The target is an acylphosphatase from Lactobacillaceae.

Target sequence: MLNYLILVSGRVQGVGFRYFTWQLAKDAGLMGTVRNLDDGRVEIVAQGPAKALRQFLFSIKAGPSPYAKVTKVQVKEQNLADFSSFEITN

Starting nanobody, numbered sequentially along the chain rather than by an antibody scheme: EVQLVESGGGVVQPGGSLRLSCVASRIDYIMELMAWYRQTPGNQRDWLATINEDGDADYADSVKGRFTVSRDNAKNTVYLQMNSLRPEDTALYYCRDLLEGYWGQGTLVTVSS

Predicted complex (target, then binder):
Amino acid sequence: MLNYLILVSGRVQGVGFRYFTWQLAKDAGLMGTVRNLDDGRVEIVAQGPAKALRQFLFSIKAGPSPYAKVTKVQVKEQNLADFSSFEITN
Amino acid sequence: EVQLVESGGGVVQPGGSLRLSCVASRIDYIMELMAWYRQTPGNQRDWLATINEDGDADYADSVKGRFTVSRDNAKNTVYLQMNSLRPEDTALYYCRDLLEGYWGQGTLVTVSS
């Protein structure tokens, strides 16, 4: 079990990216949150098995559609937290 | 198919410095999202730092301010500069590709008087 803080840059707000992320995380059995940041980035906290997180990162970097464009990601490993679901928080 | 090879480990005294290098075995391999870890006997690997293709870096609190991760794309190499080394930094140091999941074999760092 690992916890990643993932910061996603690009054209990622107002393009359905948070809904894509939520669906992807649910399908992968990951817990955590996704939200828009005031600086135009999307913040993801994702917690789960290492293999699921690696596949999730790969899919996030590839992006969901021609309307969303991921230009870079940043990853920080965090301590495990208590989550019961994956939520969009704003 | 791809091997990550760490180098630069060795024995240093407390307060000393080392620079670790991580290279891929294939020249056509692109290092996108890379991280450094370390491991002491009987423990899990601890995350230290991550660097993306643009050079943006993030650090664990335990090494922030002492360690610097960097990259040289012309040499297809990622570095870990370790300064102000302490005995508790003694460990086997690994690089990893976070997208592809590859690990290196590790390079040993020993900090002792």

All structures and effects on binding described here come from computational prediction, not from laboratory measurement.

The first mutant combines D54→Y and Y59→E in CDR2 with L98→W in CDR3, and its predicted affinity falls far below that of the starting design. In that design, the binder's L98 rests against target V75, while its D54 and Y59 only graze target K72 and K76. The mutant has no reliable pose. Tryptophan may be too bulky beside the valine, but any of the replacements could be responsible. The starting design remains the incumbent.

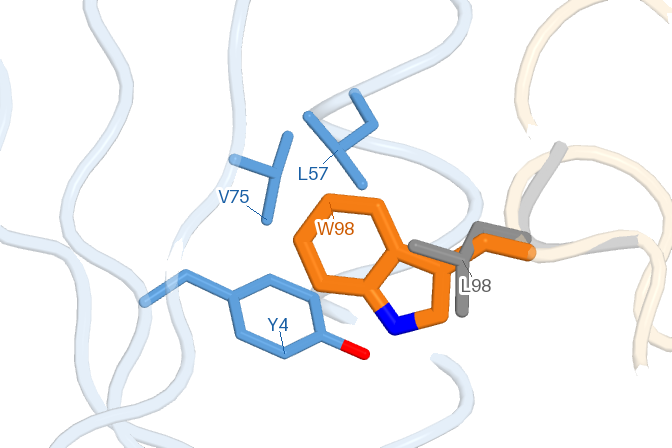
L98→W laid onto the starting pose near target Y4, L57 and V75, with the old side chain in gray, the new one in orange and target residues in blue. These views use one predicted model apiece and draw its polar contacts as dashes; the text counts only contacts that most of the models share.

With D58→N alone, in CDR2, the binder's predicted engagement with the target fades sharply. The aspartate makes only glancing contact with target Q74, V75 and K76, yet an amide of nearly the same shape leaves the model unable to place the binder confidently. Such light contacts do not explain the result, though the negative charge may matter beside a strand that carries lysines.

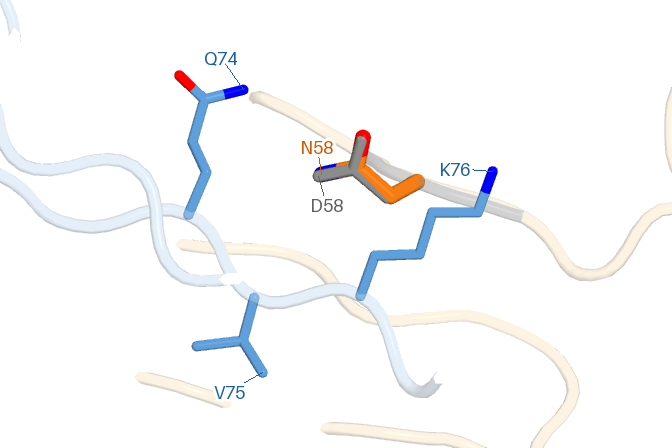
D58→N laid onto the starting pose, with target Q74, V75 and K76.

Swapping in N52→D, D56→L and D58→G, all in CDR2, is expected to leave a much weaker binder. In the incumbent, N52 hydrogen-bonds to the backbone of target V73, and D56 forms a salt bridge with target K72 while lying against Q74. Leucine cannot pair with a lysine, and the acid at binder position 58 is removed again. No dependable pose emerges, and the blame cannot be divided.

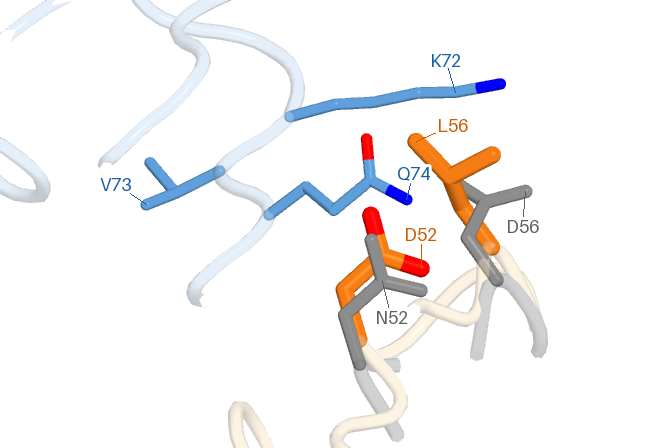
D56→L and N52→D beside target K72, V73 and Q74.

With N52→D, Y59→N and L98→E, the binder is predicted to hold the target far less firmly. Aspartate lacks the hydrogen-bond donor of asparagine, which could cost the binder's N52 its link to the target V73 backbone. Glutamate puts a charge where leucine met the nonpolar target V75. Both are plausible liabilities, but the mutant has no settled pose in which to check them.

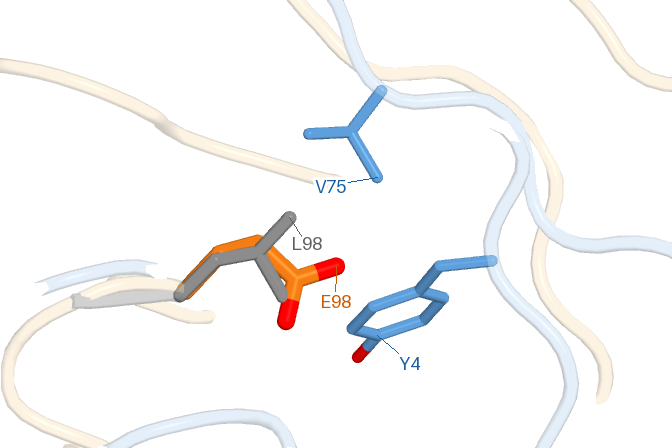
L98→E laid onto the starting pose, with target Y4 and V75.

Within the binder, the N52→D, E53→D and D56→Y replacements greatly decrease predicted affinity. They alter the residues that bond to the target's V73 backbone, K61 and K72, respectively. Aspartate keeps the charge of the binder's E53 but may be too short to reach target K61, and tyrosine offers K72 no charge at all. The model finds no convincing complex, and the starting design stays the incumbent.

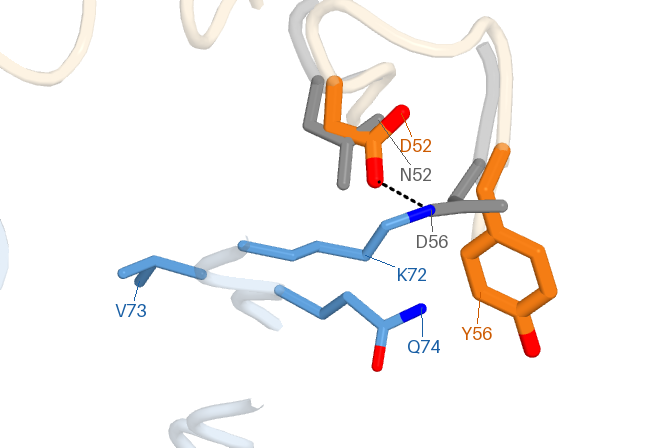
N52→D and D56→Y beside target K72, V73 and Q74.

For the mutant carrying L33→I in CDR1 with L98→I and E100→L in CDR3, predicted engagement intensifies. The binder's L33 packed against target V75, and I33 covers both V73 and V75. I98 gives up the leucine's contact with V75 and lightly brushes target Y4, R54 and L57. At binder position 100, faint contact with target R54 and F58 shrinks to R54 only. Broader nonpolar coverage of the valines is a reasonable explanation, although no replacement is tested separately. All three are carried forward in the new incumbent.

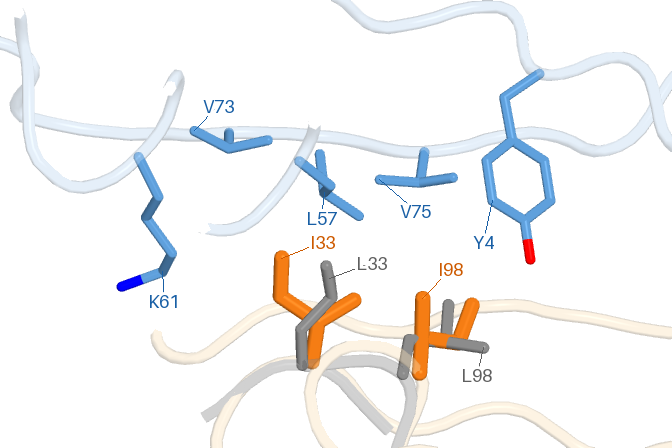
L33→I and L98→I among target Y4, L57, K61, V73 and V75.

Swapping in D56→Y alone gives a much weaker predicted binder. The tyrosine still lies against target Q74, but both the salt bridge and the packing with target K72 disappear. New contacts elsewhere, from binder Y37 to target E77 and from binder I98 to target Y4, do not compensate. The result suggests that this position needs to pair with the lysine, in keeping with the earlier mutants that removed its acid.

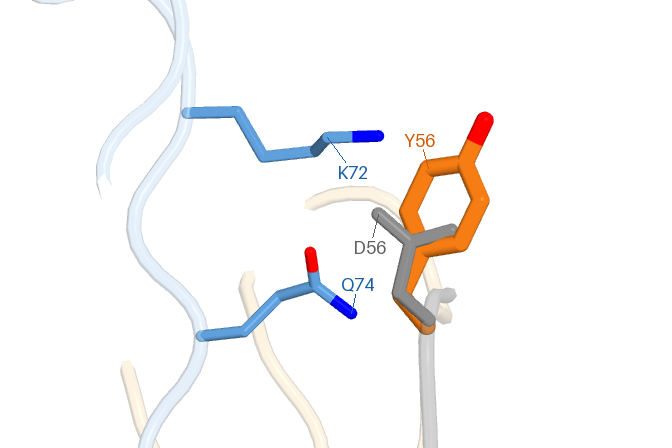
D56→Y beside target K72 and Q74.

With I98→N, the modelled hold on the target is far looser. The isoleucine sits only lightly against target Y4, R54 and L57, yet the mutant cannot be positioned with confidence. Asparagine is similar in size but polar, so the likely requirement is a hydrophobic side chain, either to face this partly nonpolar surface or to support the shape of CDR3.

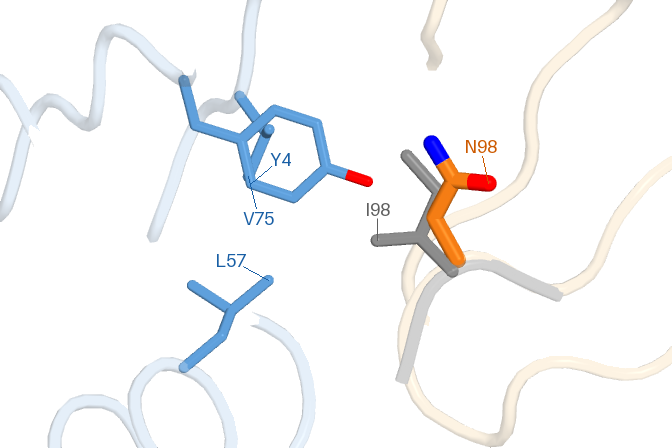
I98→N laid onto the incumbent's pose, with target Y4, L57 and V75.

The paired CDR3 replacements L100→N and G101→Y lower the binder's predicted affinity by a wide margin. N100 skims target R54 as the leucine did, and Y101 presses against target A50 and R54, where glycine made little contact. Binder I98 gains contact with target V75, and binder R96 no longer sits close to the like charge of target R54. These changes look helpful and do not account for the outcome. The loop may need its glycine, its leucine or both, and the incumbent keeps them.

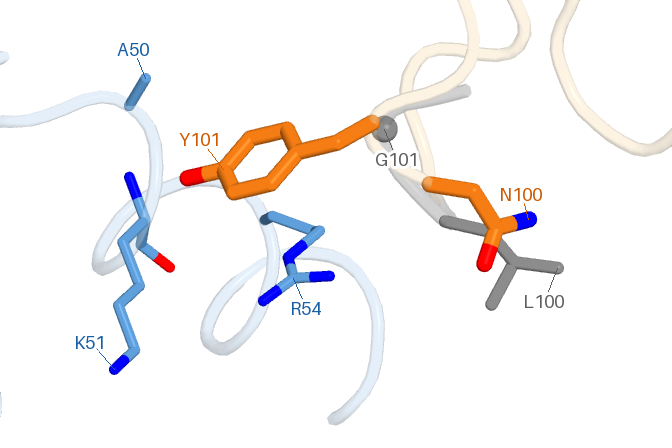
G101→Y and L100→N near target A50, K51 and R54.

In the mutant with T50→E in CDR2 and G101→R in CDR3, computed engagement drops steeply. The binder's T50 both hydrogen-bonds to the backbone of target V75 and packs against that residue, a dual role that a long, charged glutamate is unlikely to fill. Arginine at binder position 101 would also bring a positive charge near target R54. With no trustworthy pose, either explanation remains open.

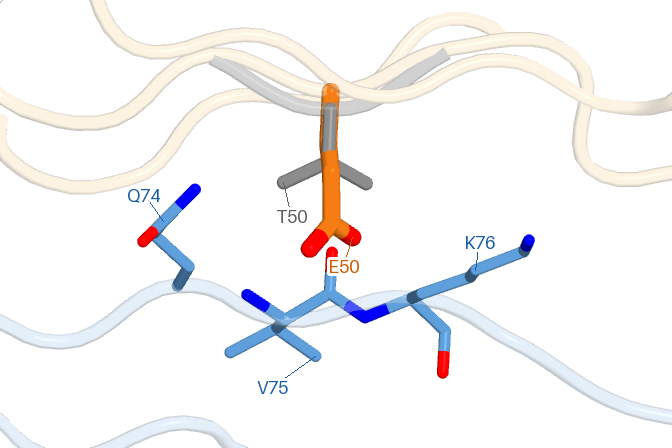
T50→E laid onto the incumbent's pose, with target Q74, V75 and K76.

Introducing D56→M and I98→L is expected to make the binder far weaker. Methionine might pack along target K72 and Q74, but it cannot reproduce the aspartate's salt bridge. Leucine merely restores the starting residue at binder position 98. The pose is unresolved, and the earlier result with D56→Y makes the missing acid the likelier cause.

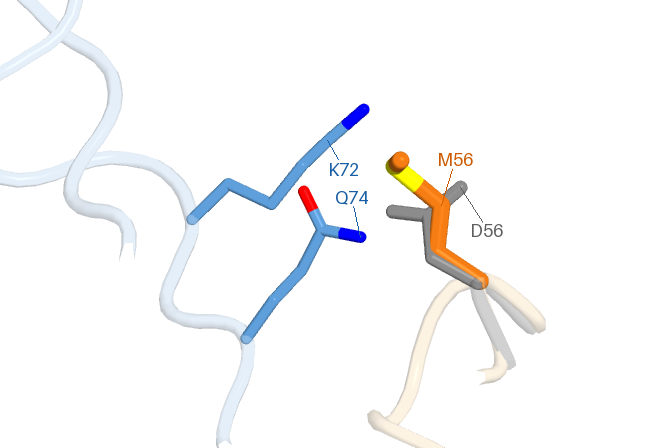
D56→M laid onto the incumbent's pose, with target K72 and Q74.

With D54→E, D56→L and G101→H, the binder is predicted to grip much less firmly. In the incumbent, both aspartates lie against target K72, and D56 supplies the salt bridge. The mutant yields no credible pose, so a longer acid at binder position 54 does not rescue this combination. The histidine, replacing a glycine near target R54, may add to the loss.

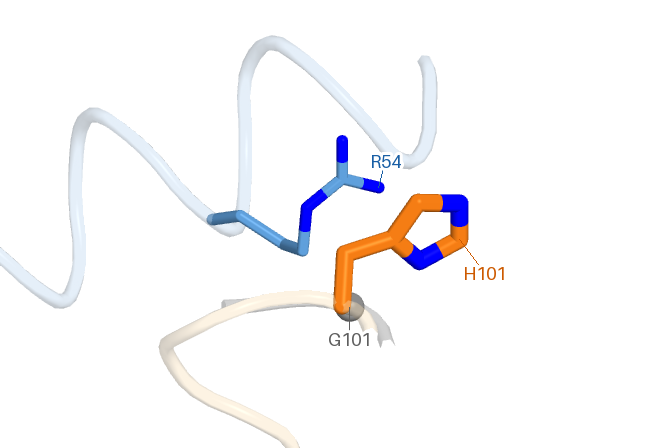
G101→H laid onto the incumbent's pose, with target R54.

Within the binder, I30→R in CDR1 and R96→K in CDR3 together increase predicted affinity. Binder position 30 has no consistent contact with the target before or after. R96 sat close to target R54, an unfavorable meeting of positive charges, whereas K96 lightly touches target L2 and Y4 instead. Binder D58 also gains a hydrogen bond to target Q74, and binder I98 settles against target Y4. Relief of repulsion may contribute, but the two replacements are not separated, and the L100→N, G101→Y mutant lost the same close approach without an overall benefit. Both are carried forward in the new incumbent.

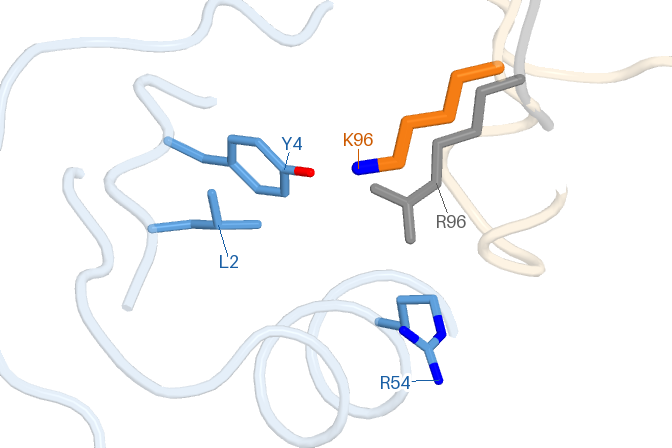
R96→K near target L2, Y4 and R54.

With the single CDR2 replacement D54→H, predicted engagement strengthens. The aspartate packed against target K72 without forming a salt bridge. Histidine keeps that packing and adds a hydrogen bond to the backbone of target T71. Its ring can both lie along a lysine and donate a hydrogen bond, so it plausibly suits this spot better than an additional acid does. This mutant becomes the incumbent.

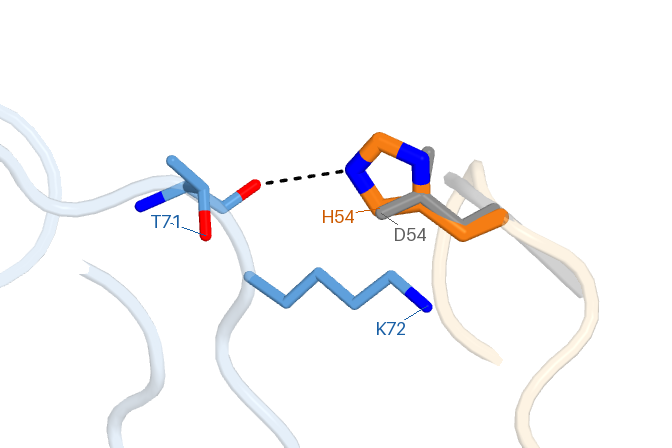
D54→H beside target T71 and K72.

Swapping in I98→L leaves a binder predicted to be about as good. The side chain trades packing on target Y4 for packing on target V75. Binder Y37 loses its packing against target E77, and binder D58 loses its hydrogen bond to Q74 and its packing against K76, with little net effect. Either hydrophobic isomer appears to serve, which further implicates the methionine in the earlier D56→M, I98→L pair. The incumbent retains isoleucine.

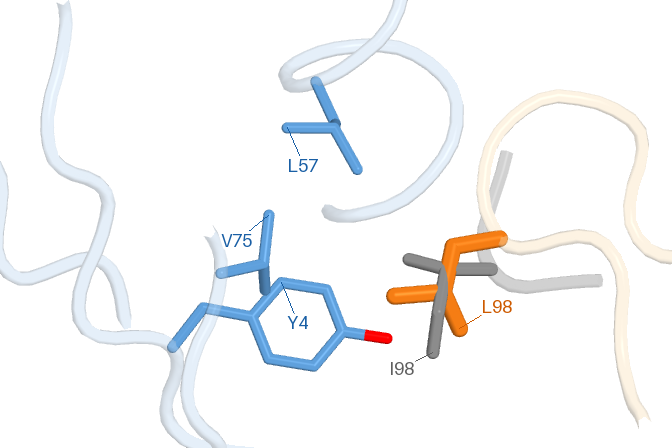
I98→L among target Y4, L57 and V75.

With I33→V, H54→N and Y59→S, the binder's computed hold is much weaker. The shorter valine may no longer span target V73 and V75, and asparagine gives up the ring that lay against target K72 and bonded to T71. The binder's Y59 only skirts target K76. The model offers no firm placement, so the individual costs are unknown.

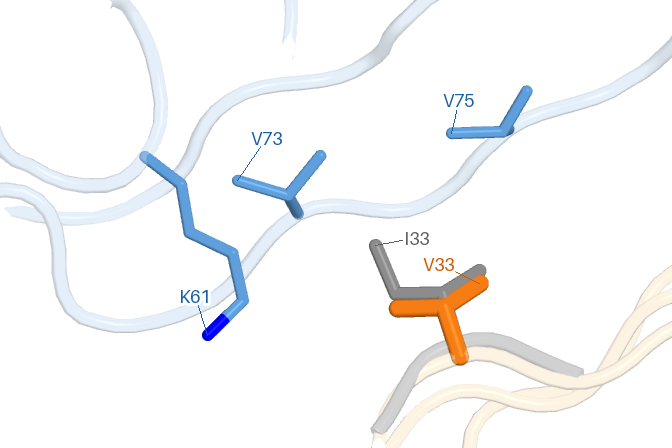
I33→V laid onto the incumbent's pose, with target K61, V73 and V75.

On its own, G101→D decreases the binder's predicted affinity. The aspartate packs against target R54, which glycine hardly reached, but no salt bridge appears despite the opposite charges. Meanwhile binder Y37 and D58 lose their packing against target E77 and K76. Adding a side chain here may disturb the loop or the binder's seating, which would fit the other mutants that replace this glycine. It stays in the incumbent.

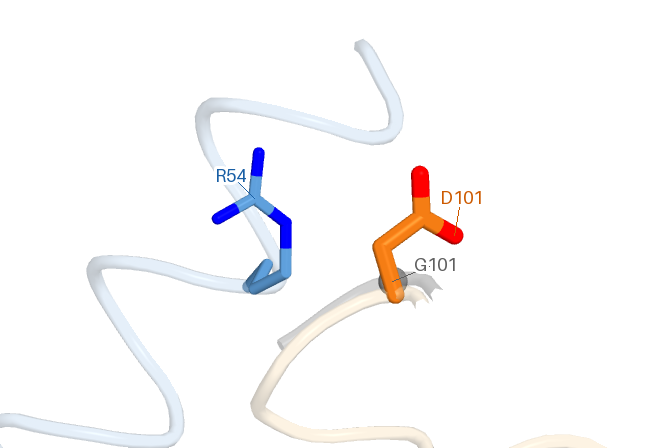
G101→D beside target R54.

For the H54→Q, Y59→D mutant, predicted engagement remains roughly steady. Glutamine keeps the packing against target K72 but not the hydrogen bond to T71, and D59 grazes target K76 just as the tyrosine did. That hydrogen bond therefore seems dispensable, unless the new acid offsets its loss. Histidine's advantage may lie partly in offering a sizeable, neutral polar side chain to the lysine, as glutamine also does. The incumbent is unchanged.

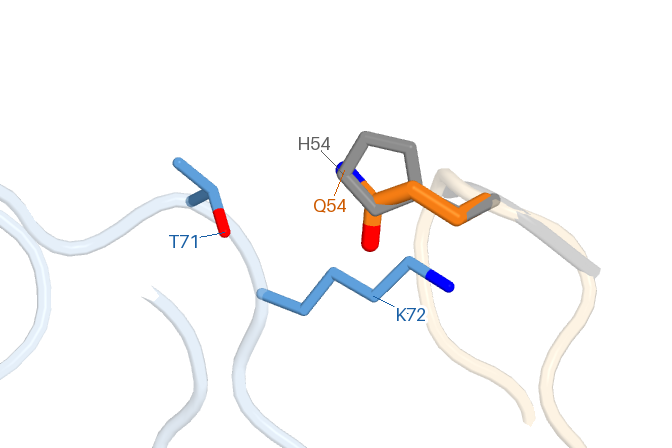
H54→Q beside target T71 and K72.

Swapping in L99→Q, L100→V and G101→A, all in CDR3, is predicted to leave a far weaker binder. The binder's L99 nestles against L57, F58 and K61 on a target helix, a largely nonpolar seat that glutamine should suit poorly. Binder L100 and G101 only brush target R54, though replacing them could reshape the loop. No reliable pose is found, and the loss cannot be assigned to L99→Q alone.

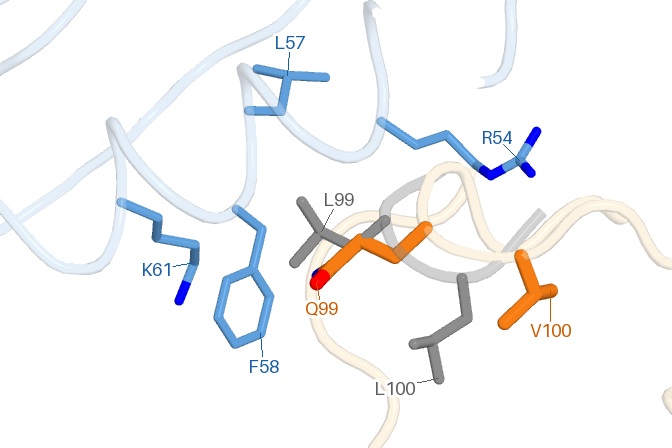
L99→Q and L100→V laid onto the incumbent's pose, with target R54, L57, F58 and K61.

The best design overall is the incumbent established by D54→H, which carries I30→R, L33→I, D54→H, R96→K, L98→I and E100→L. It is predicted to bind far better than the starting design, and its interface is modelled with confidence.

Final sequence: EVQLVESGGGVVQPGGSLRLSCVASRIDYRMEIMAWYRQTPGNQRDWLATINEHGDADYADSVKGRFTVSRDNAKNTVYLQMNSLRPEDTALYYCKDILLGYWGQGTLVTVSS

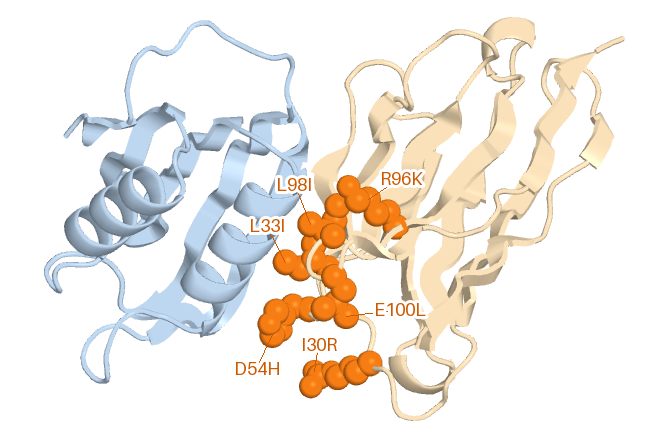
The whole final complex, with the target in pale blue, the binder in pale orange and the side chains that differ from the start as orange spheres.

The predictions favor a binder that follows the target strand from T71 to E77, meeting its backbone with hydrogen bonds and its valines with hydrophobic side chains. Binder T50 and N52 bond to the backbone of target V75 and V73, and binder I33 covers both valines. From the framework, Y37 hydrogen-bonds to target E77, and W47 packs against K76 and E77. Neither framework residue is varied, so their importance is inferred from the pose.

The target's lysines favor well-placed acids. Binder D56 pairs with target K72, binder E32 and E53 pair with target K61, and binder D58 lies against target K76 while hydrogen-bonding to Q74. The evidence is strongest for D56 and D58, where single replacements are very costly in the model. At binder position 54, histidine is preferred to aspartate, and glutamine appears workable, at least alongside Y59→D.

In CDR3, the predictions favor isoleucine or leucine at position 98, facing target Y4 or V75, and support keeping L99 against target L57, F58 and K61 and glycine at position 101. R30, K96 and L100 belong to the best design, but each arrives with other replacements and has no separately established benefit. The changes to avoid are neutralizing binder D56 or D58, making position 98 polar, and adding a side chain at position 101 to reach target R54, where extra contact brings no predicted gain.